The starting design was a 77-residue minibinder modelled against a PemK/MazF family toxin from a gammaproteobacterial type II toxin-antitoxin system. Every structure and binding outcome described here was computed rather than measured.

Target: MLKFQPKANTIVMCDFKGFIVPEMVKNRPALVIKKNNQNAKLVTILPISTTKPEPMSEMHIPIAGPIDGKEAWIKCDMLTTVCIERLDRLKIRKDNKNEWVVKSLEDETFELVKKTIAKYFNF

Starting design: GISVSSNLKVSKKAKKKLNKILKKYRGKDSITVTLDGKTYRVKPREEFKYKNVEQRAFIVKDGDDPVGAVLVTRKLN

The two are predicted to dock like this:
């Protein structure tokens, strides 16, 4: 688990233990949207699914999979604030070893994510 | 085979047109496409390769405003 808040646009692993289907459950990648400036243990995130949403909507942004090249979707309709104790670094398999990595979206893709959140909330 | 995933809100006909263009497009420059009577710019973004899978990502823009993303996934035999 992380000791410090990851910065915005960081892709992390999030343990959604205790959530209830159809919420996200189990360990999933997530995109950090905002650090909480008043509570150093809180961050707001979007989950990333490797299962194609059905039905697809404009709230589901396709990206290259953060781990193994699978298709993935940022679910902009599922904004969630979690404790950093749920978070860990993204782990990938490289050269027959597991490696901890820091990944982020390209700037214009992250801008699309923020606009999509705003659209979902009718801002 | 080749698959395309997109969150762009356009007609089915427009999606088919865009998918056909982007399945073939290998350039690095933004291109202009007309969908449902409206002109968009489509900018290539990251390209990933992993084993026999190639992914090409695109941002669709209305002027300078990003309005959608497209992911083209090609699995080689």

The binder lay with its strands across the target's loops and a neighbouring helix. Binder S5, N7 and K9 met target W73, P62 and E58, while binder Y50, Q55, A69, L71 and T73 covered the target stretch from P62 to E71. Binder K43, R45 and K61 formed salt bridges with target E108, and binder D65 with target K115. This design served as the first lead.

## Mutant 1: S5M/R45K

Binder S5 lay against target P62 and hydrogen-bonded to W73, while binder R45 paired with target E106 and E108. The double substitution left predicted binding essentially unchanged, and the lead stayed. M5 rested on target K52, M56 and W73, perhaps offsetting the lost hydrogen bond, and K45 preserved both salt bridges.

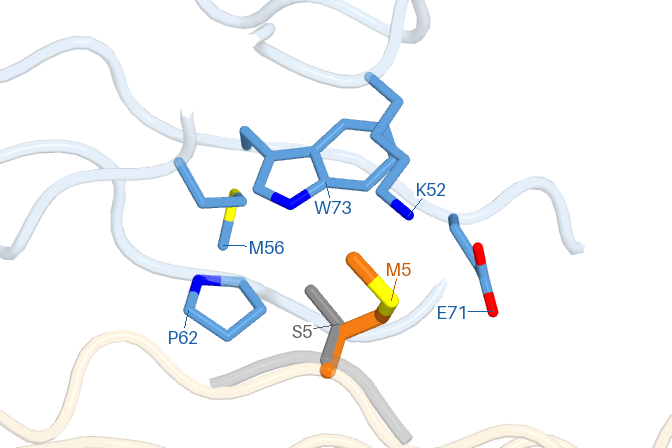
Binder S5M near target K52, M56, P62 and W73, with the old side chain gray, the new one orange and target residues blue. Only one of the repeated predictions is pictured each time, with dashes for its possible hydrogen bonds; the text counts only contacts that most of the models share.

## Mutant 2: Q55D/D65F/L71Y

Binder Q55 touched target A64, D65 paired with target K115, and L71 sat on target P62, I63, A64 and E71. Together the substitutions were predicted to diminish binding sharply, and no reliable placement emerged. A forfeited salt bridge, an added acid near an acidic loop and extra bulk at position 71 were all plausible causes.

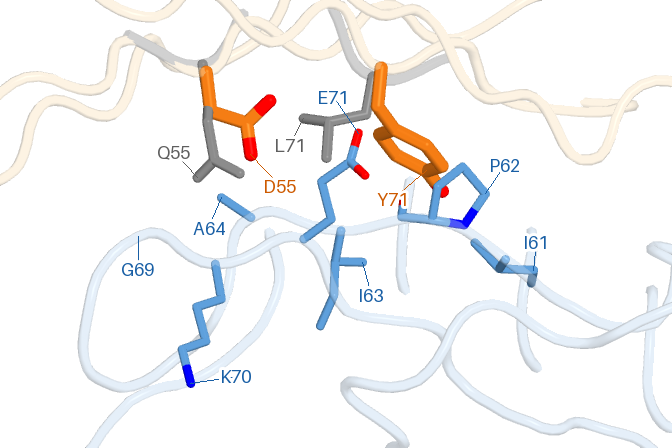
L71Y and Q55D, overlaid on the earlier design's pose, near target P62, I63, A64 and E71.

## Mutant 3: E46N/L71F

Binder E46 made a backbone hydrogen bond to target E106 but placed like charges close together; L71 covered target P62 to A64 and E71. This mutant was a much poorer predicted binder. N46 still bonded to E106 and F71 kept leucine's partners, but binder Q55 lost target A64 and binder T73 stopped packing on target E71. The larger ring may have displaced its neighbours.

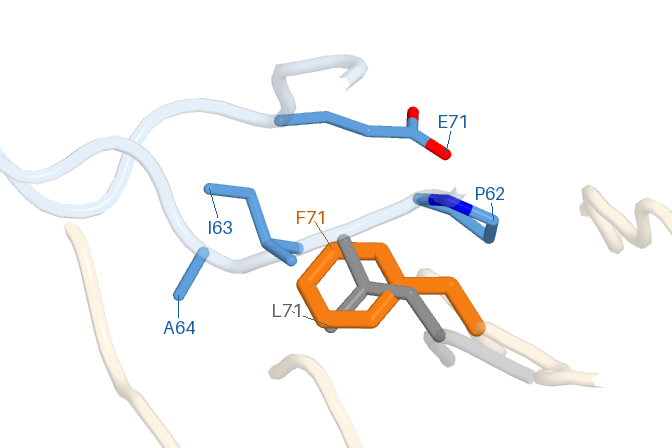
L71F beside target P62, I63, A64 and E71.

## Mutant 4: N7L/K9H

Binder N7 hydrogen-bonded to the backbone of target E58 and touched I61 and P62, and binder K9 formed a salt bridge with E58. The modelled interaction became far weaker. H9 bonded to target E58 and K119, but L7 lost both the backbone bond and P62. Leucine has no polar side-chain group, which may have left this loop unanchored.

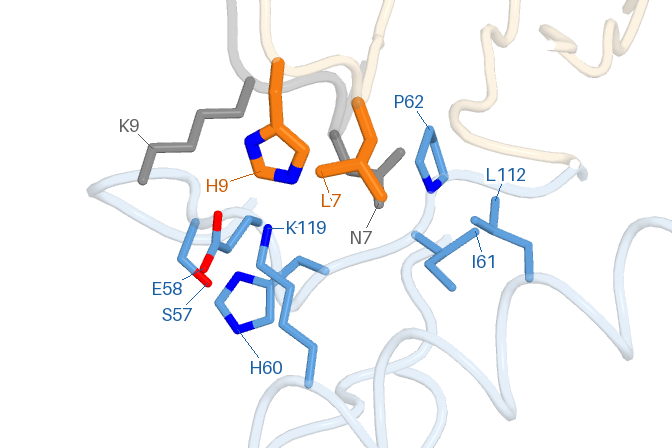
N7L and K9H near target E58, I61, P62 and K119.

## Mutant 5: R26K/E46S/F58Y

Binder R26 and F58 had no consistent target contact, whereas E46 adjoined target E106. Predicted binding held about level, so the lead was retained. K26 and Y58 likewise made no lasting contact, and S46 hydrogen-bonded to E106. The acid at position 46 thus appeared dispensable.

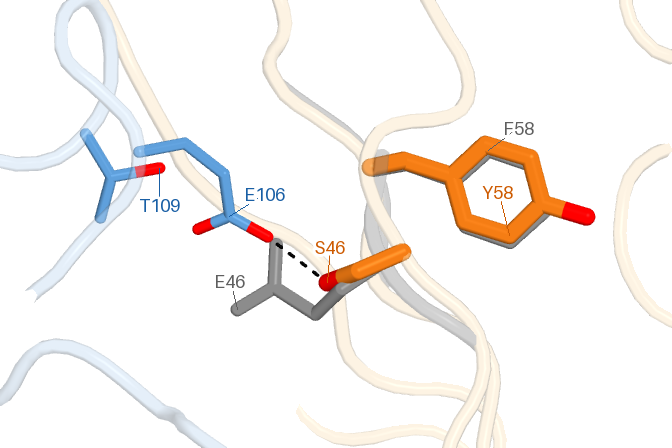
E46S and F58Y, with target E106 and T109.

## Mutant 6: S6T/K9P/E46V

Binder S6 grazed target M56 and P62, K9 paired with target E58, and E46 faced target E106. The combination was predicted to boost binding and became the current lead. T6 remained peripheral, P9 rested on E58, V46 lightly touched target A64 and E106, and binder I59 gained contact with target E108. Relief of charge repulsion could not be the whole explanation, since serine had removed the same charge without benefit. Valine's preference for strands or proline's stiffening of the loop may have contributed.

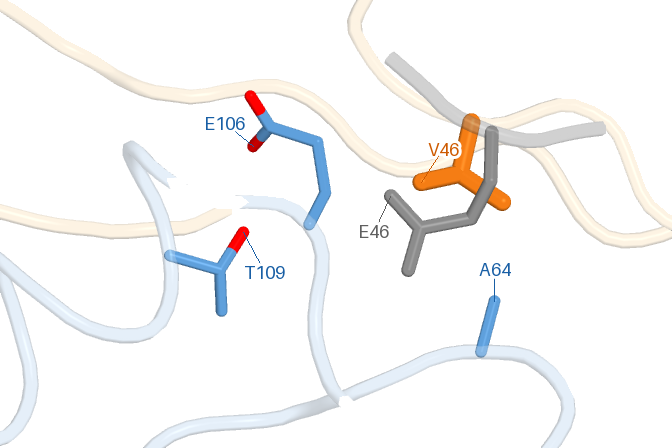
E46V near target A64, E106 and T109.

## Mutant 7: Q55R/D65E

In the current lead, binder Q55 lay on target A64 and hydrogen-bonded to the backbone of target G65 and K70; binder D65 paired with target K115. The mutant was a poorer predicted binder. E65 kept its salt bridge, and R55 gained one with target E71 and bonded to the backbone of target G69. However, glutamine's two bonds disappeared, as did the bond from binder S3 to target E71. The shorter amide probably fitted this loop better.

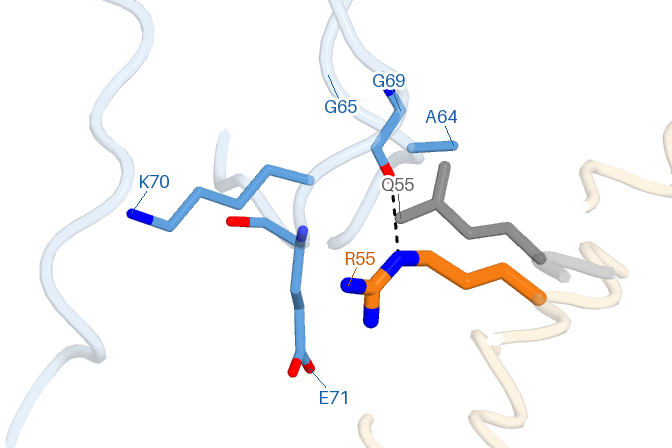
Q55R among target A64, G65, G69, K70 and E71.

## Mutant 8: Y50M/D65Q

Binder Y50 covered target D68 and G69, and binder D65 was salt-bridged to target K115. The modelled interaction was about as strong as before, and the lead stood. M50 touched only D68, with binder F48 picking up G69, while Q65 hydrogen-bonded to K115. Neither the ring nor the charge seemed essential.

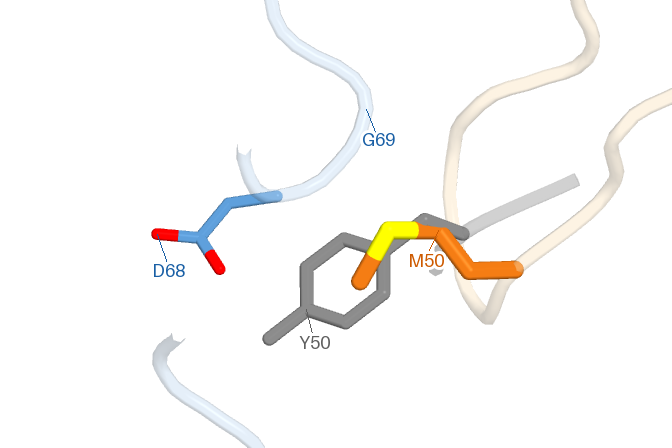
Y50M beside target D68 and G69.

## Mutant 9: T6M/F48N/Y50N

Binder T6 skimmed target M56 and P62, while the rings of F48 and Y50 covered target G65, D68 and G69. These substitutions weakened the modelled interaction. M6, N48 and N50 made only glancing contacts, with target P62, A64 and D68 respectively. Glycine leaves backbone exposed for a flat ring to lie on, and two small amides probably could not replace that cover.

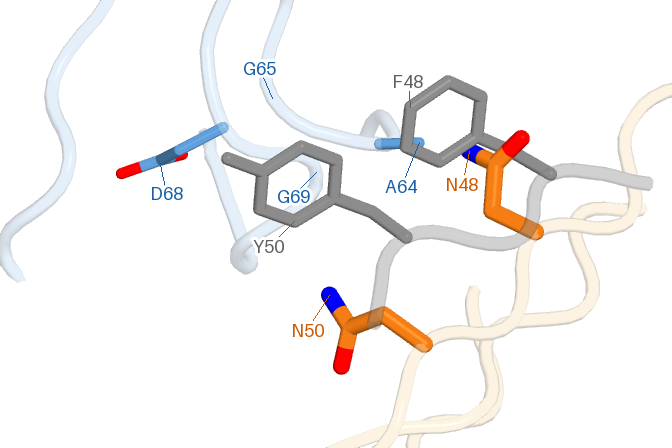
F48N and Y50N near target A64, G65, D68 and G69.

## Mutant 10: Y50V/T73F

Binder Y50 rested on target D68 and G69, and binder T73 hydrogen-bonded to target E71. This mutant was neither a better nor a poorer predicted binder, and it was not carried forward. V50 retained only D68, while F73 spread over target G69, K70 and E71. The added packing may have balanced the losses.

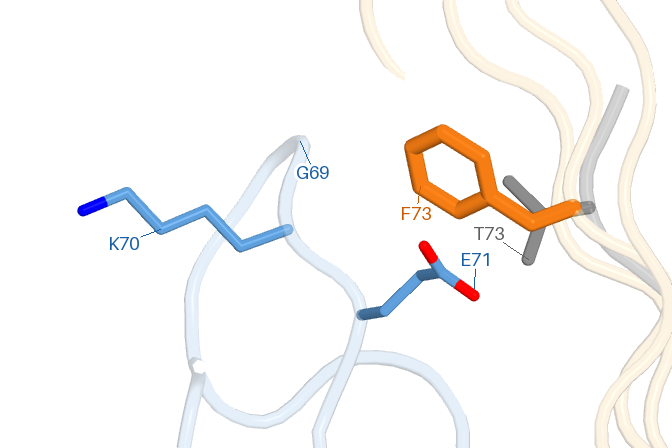
T73F against target G69, K70 and E71.

## Mutant 11: T6P/I59A

Binder T6 had little target contact, whereas I59 leaned on E108 and T109 of the target helix. Predicted binding fell steeply, and the binder could not be placed with confidence. Proline removes a backbone hydrogen-bond donor and may have distorted the first strand, while alanine may have left a gap against the helix.

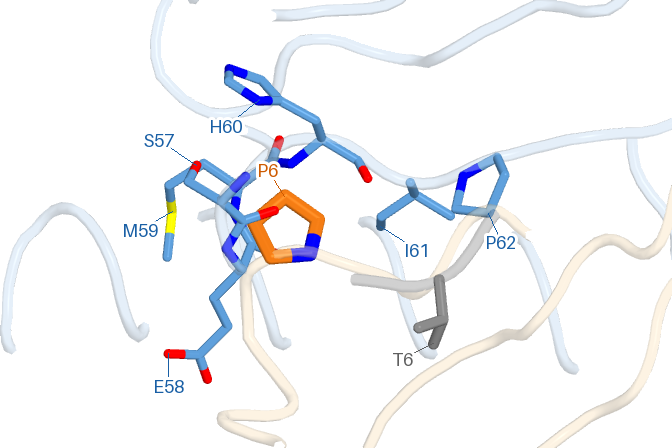
T6P, overlaid on the earlier design's pose, near target residues S57 to P62.

## Mutant 12: N7Y/R45Y/V67F

Binder N7 held the backbone of target E58, R45 paired with target E106 and E108, and V67 brushed target L112. The three aromatic substitutions were predicted to diminish binding greatly, leaving the binder's position uncertain. Crowding could have been responsible, as could removal of the asparagine amide or the arginine charge.

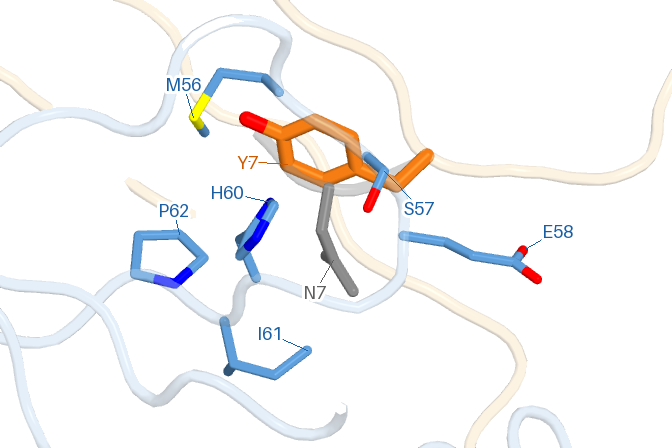
N7Y near target M56, E58, H60, I61 and P62.

## Mutant 13: N7Y/V53M

Binder N7 nestled against target E58, I61 and P62, and binder V53 touched target G69. The modelled interaction was again far weaker, with no dependable arrangement of the complex. The recurrence suggested that tyrosine suited position 7 poorly, although an effect of M53 was not excluded.

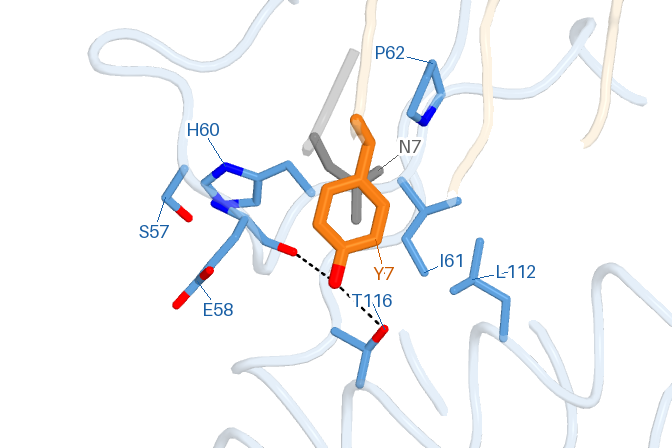
N7Y with target E58, H60, I61, P62 and L112.

## Mutant 14: K43I/G68A

In the current lead, binder K43 only just reached target E108, and binder G68 only just reached target L112. The mutant was a better predicted binder and took over as the lead. I43 had no persistent target contact and A68 remained marginal, so their own contacts did not explain the gain. Elsewhere, binder N7 added target H60, and binder V46 settled onto target A64 and E106. Both new residues favor strands more than those they replaced and may have steadied the binder's sheet.

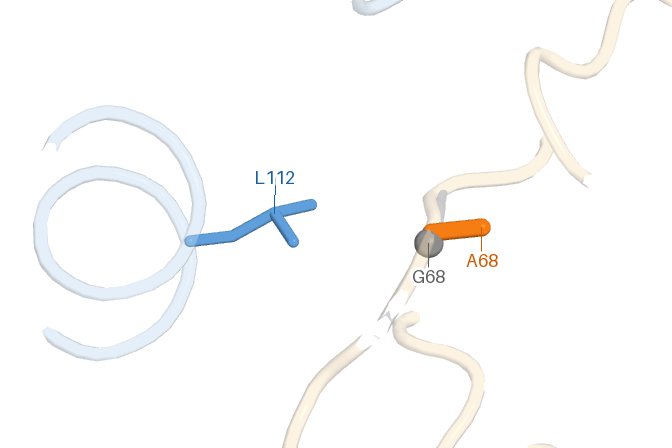
G68A near target L112.

## Mutant 15: N7A/Y50H

Binder N7 bonded to the backbone of target E58 and touched H60, I61 and P62; binder Y50 covered target D68 and G69. Replacing both was predicted to diminish binding markedly. A7 made only faint contacts, H50 kept D68 alone, and binder S5 no longer packed on target W73. Since methionine and valine had been tolerated at position 50, losing the asparagine was the likelier cause.

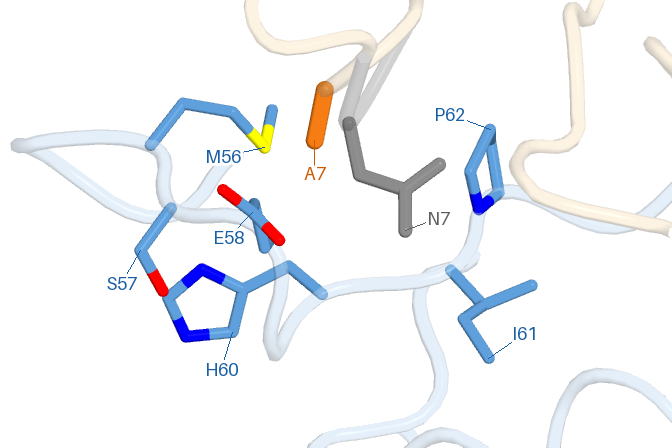
N7A near target M56, S57, E58 and H60.

## Mutant 16: S5M/A68M

Binder S5 hydrogen-bonded to target W73, and binder A68 lay at the edge of target L112. The result was a far poorer predicted binder with no trustworthy placement. S5M had been tolerated in an earlier background, which pointed to insufficient room for methionine at position 68.

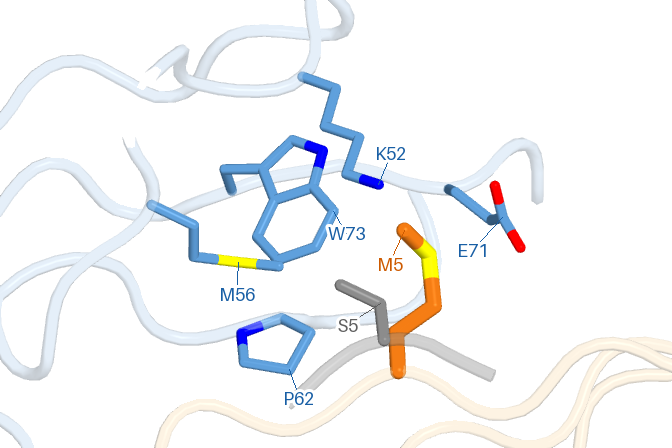
S5M near target K52, M56, P62 and W73.

## Mutant 17: N7L/P66V

Binder N7 engaged target E58 and H60 to P62, while binder P66 rested on target L112 and K115. The modelled interaction weakened severely, and no well-defined complex was obtained. Leucine again removed the amide that bonded to the target backbone, and losing proline may also have loosened the contact with the helix.

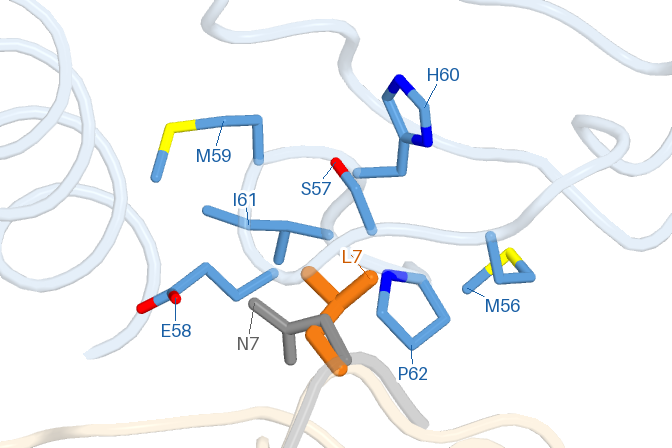
N7L, overlaid on the earlier design's pose, near target E58, H60, I61 and P62.

## Mutant 18: F48N/L71Y

Binder F48 lay over target G65 and G69, and binder L71 over target P62 to A64 and E71. This pair was predicted to diminish binding heavily. N48 scarcely reached A64, Y71 lost E71, and binder V46, V53 and Q55 each lost a contact with the same target loop. Too little cover at position 48 and too much bulk at 71 may both have unseated it.

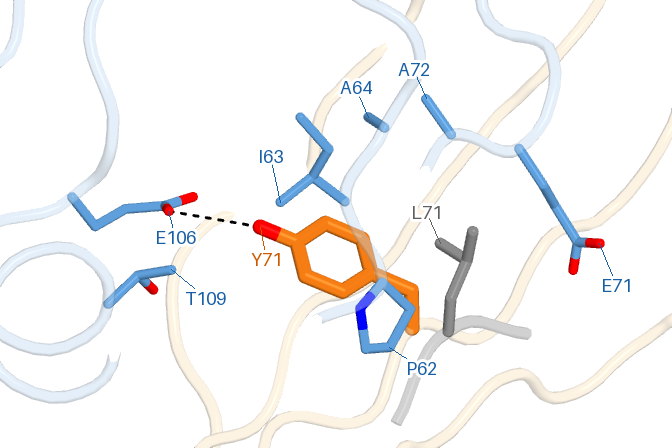
L71Y near target P62, I63, A64 and E71.

## Mutant 19: F48Y/L71A

Binder F48 covered target G65 and G69, while binder L71 contacted target P62, I63, A64 and E71. The modelled interaction grew stronger, and the mutant became the current lead. Y48 lay on target G65 and D68 and hydrogen-bonded to D68 and K103. A71 touched only target P62, and the backbone of binder P66 gained a hydrogen bond to target K115. The hydroxyl probably added polar anchoring, and alanine may have eased crowding, but the two were not tested separately.

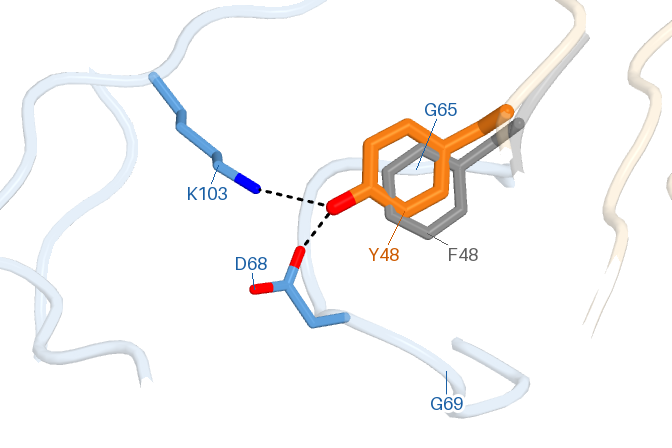
F48Y among target G65, D68, G69 and K103.

## Final design and target preferences

Mutant 19 was the best design overall, carrying S6T/K9P/K43I/E46V/F48Y/G68A/L71A. It was a far better predicted binder than the starting design, and its interface was modelled with confidence.

Final design: GISVSTNLPVSKKAKKKLNKILKKYRGKDSITVTLDGKTYRVIPRVEYKYKNVEQRAFIVKDGDDPVAAVAVTRKLN

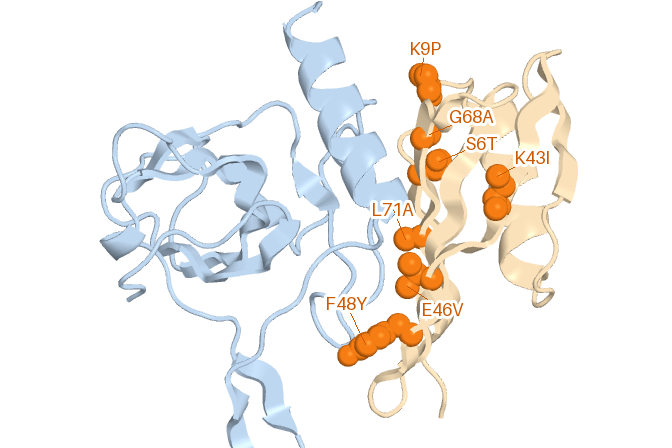
The final complex, with the target pale blue, the binder pale orange and side chains that differ from the start shown as orange spheres.

Because substitutions were always made in groups, the preferences at single positions remained inferences. The predictions most consistently favored asparagine at binder position 7, bonded to the backbone of target E58 and fitted against H60 to P62. Every mutant with leucine, tyrosine or alanine there was a much poorer predicted binder.

Along the target loop from A64 to E71, the predictions favored an aromatic residue at binder position 48, particularly tyrosine reaching target D68 and K103. They also favored glutamine at binder position 55 for backbone hydrogen bonds, and valine at 46 in place of an acid beside target E106. Binder positions 68 and 71 suited alanine, whereas methionine at 68 and aromatic rings at 71 accompanied large predicted losses.

At the target helix, the favored designs kept positive charge at binder positions 45 and 61 facing E108, isoleucine at 59, a polar partner for K115 at 65, and proline at 66. Binder positions 5, 50 and 73 appeared more tolerant. Overall, the predictions favored preserving hydrogen bonds to the target backbone, covering its glycine-containing loop and avoiding bulk near target P62 and L112.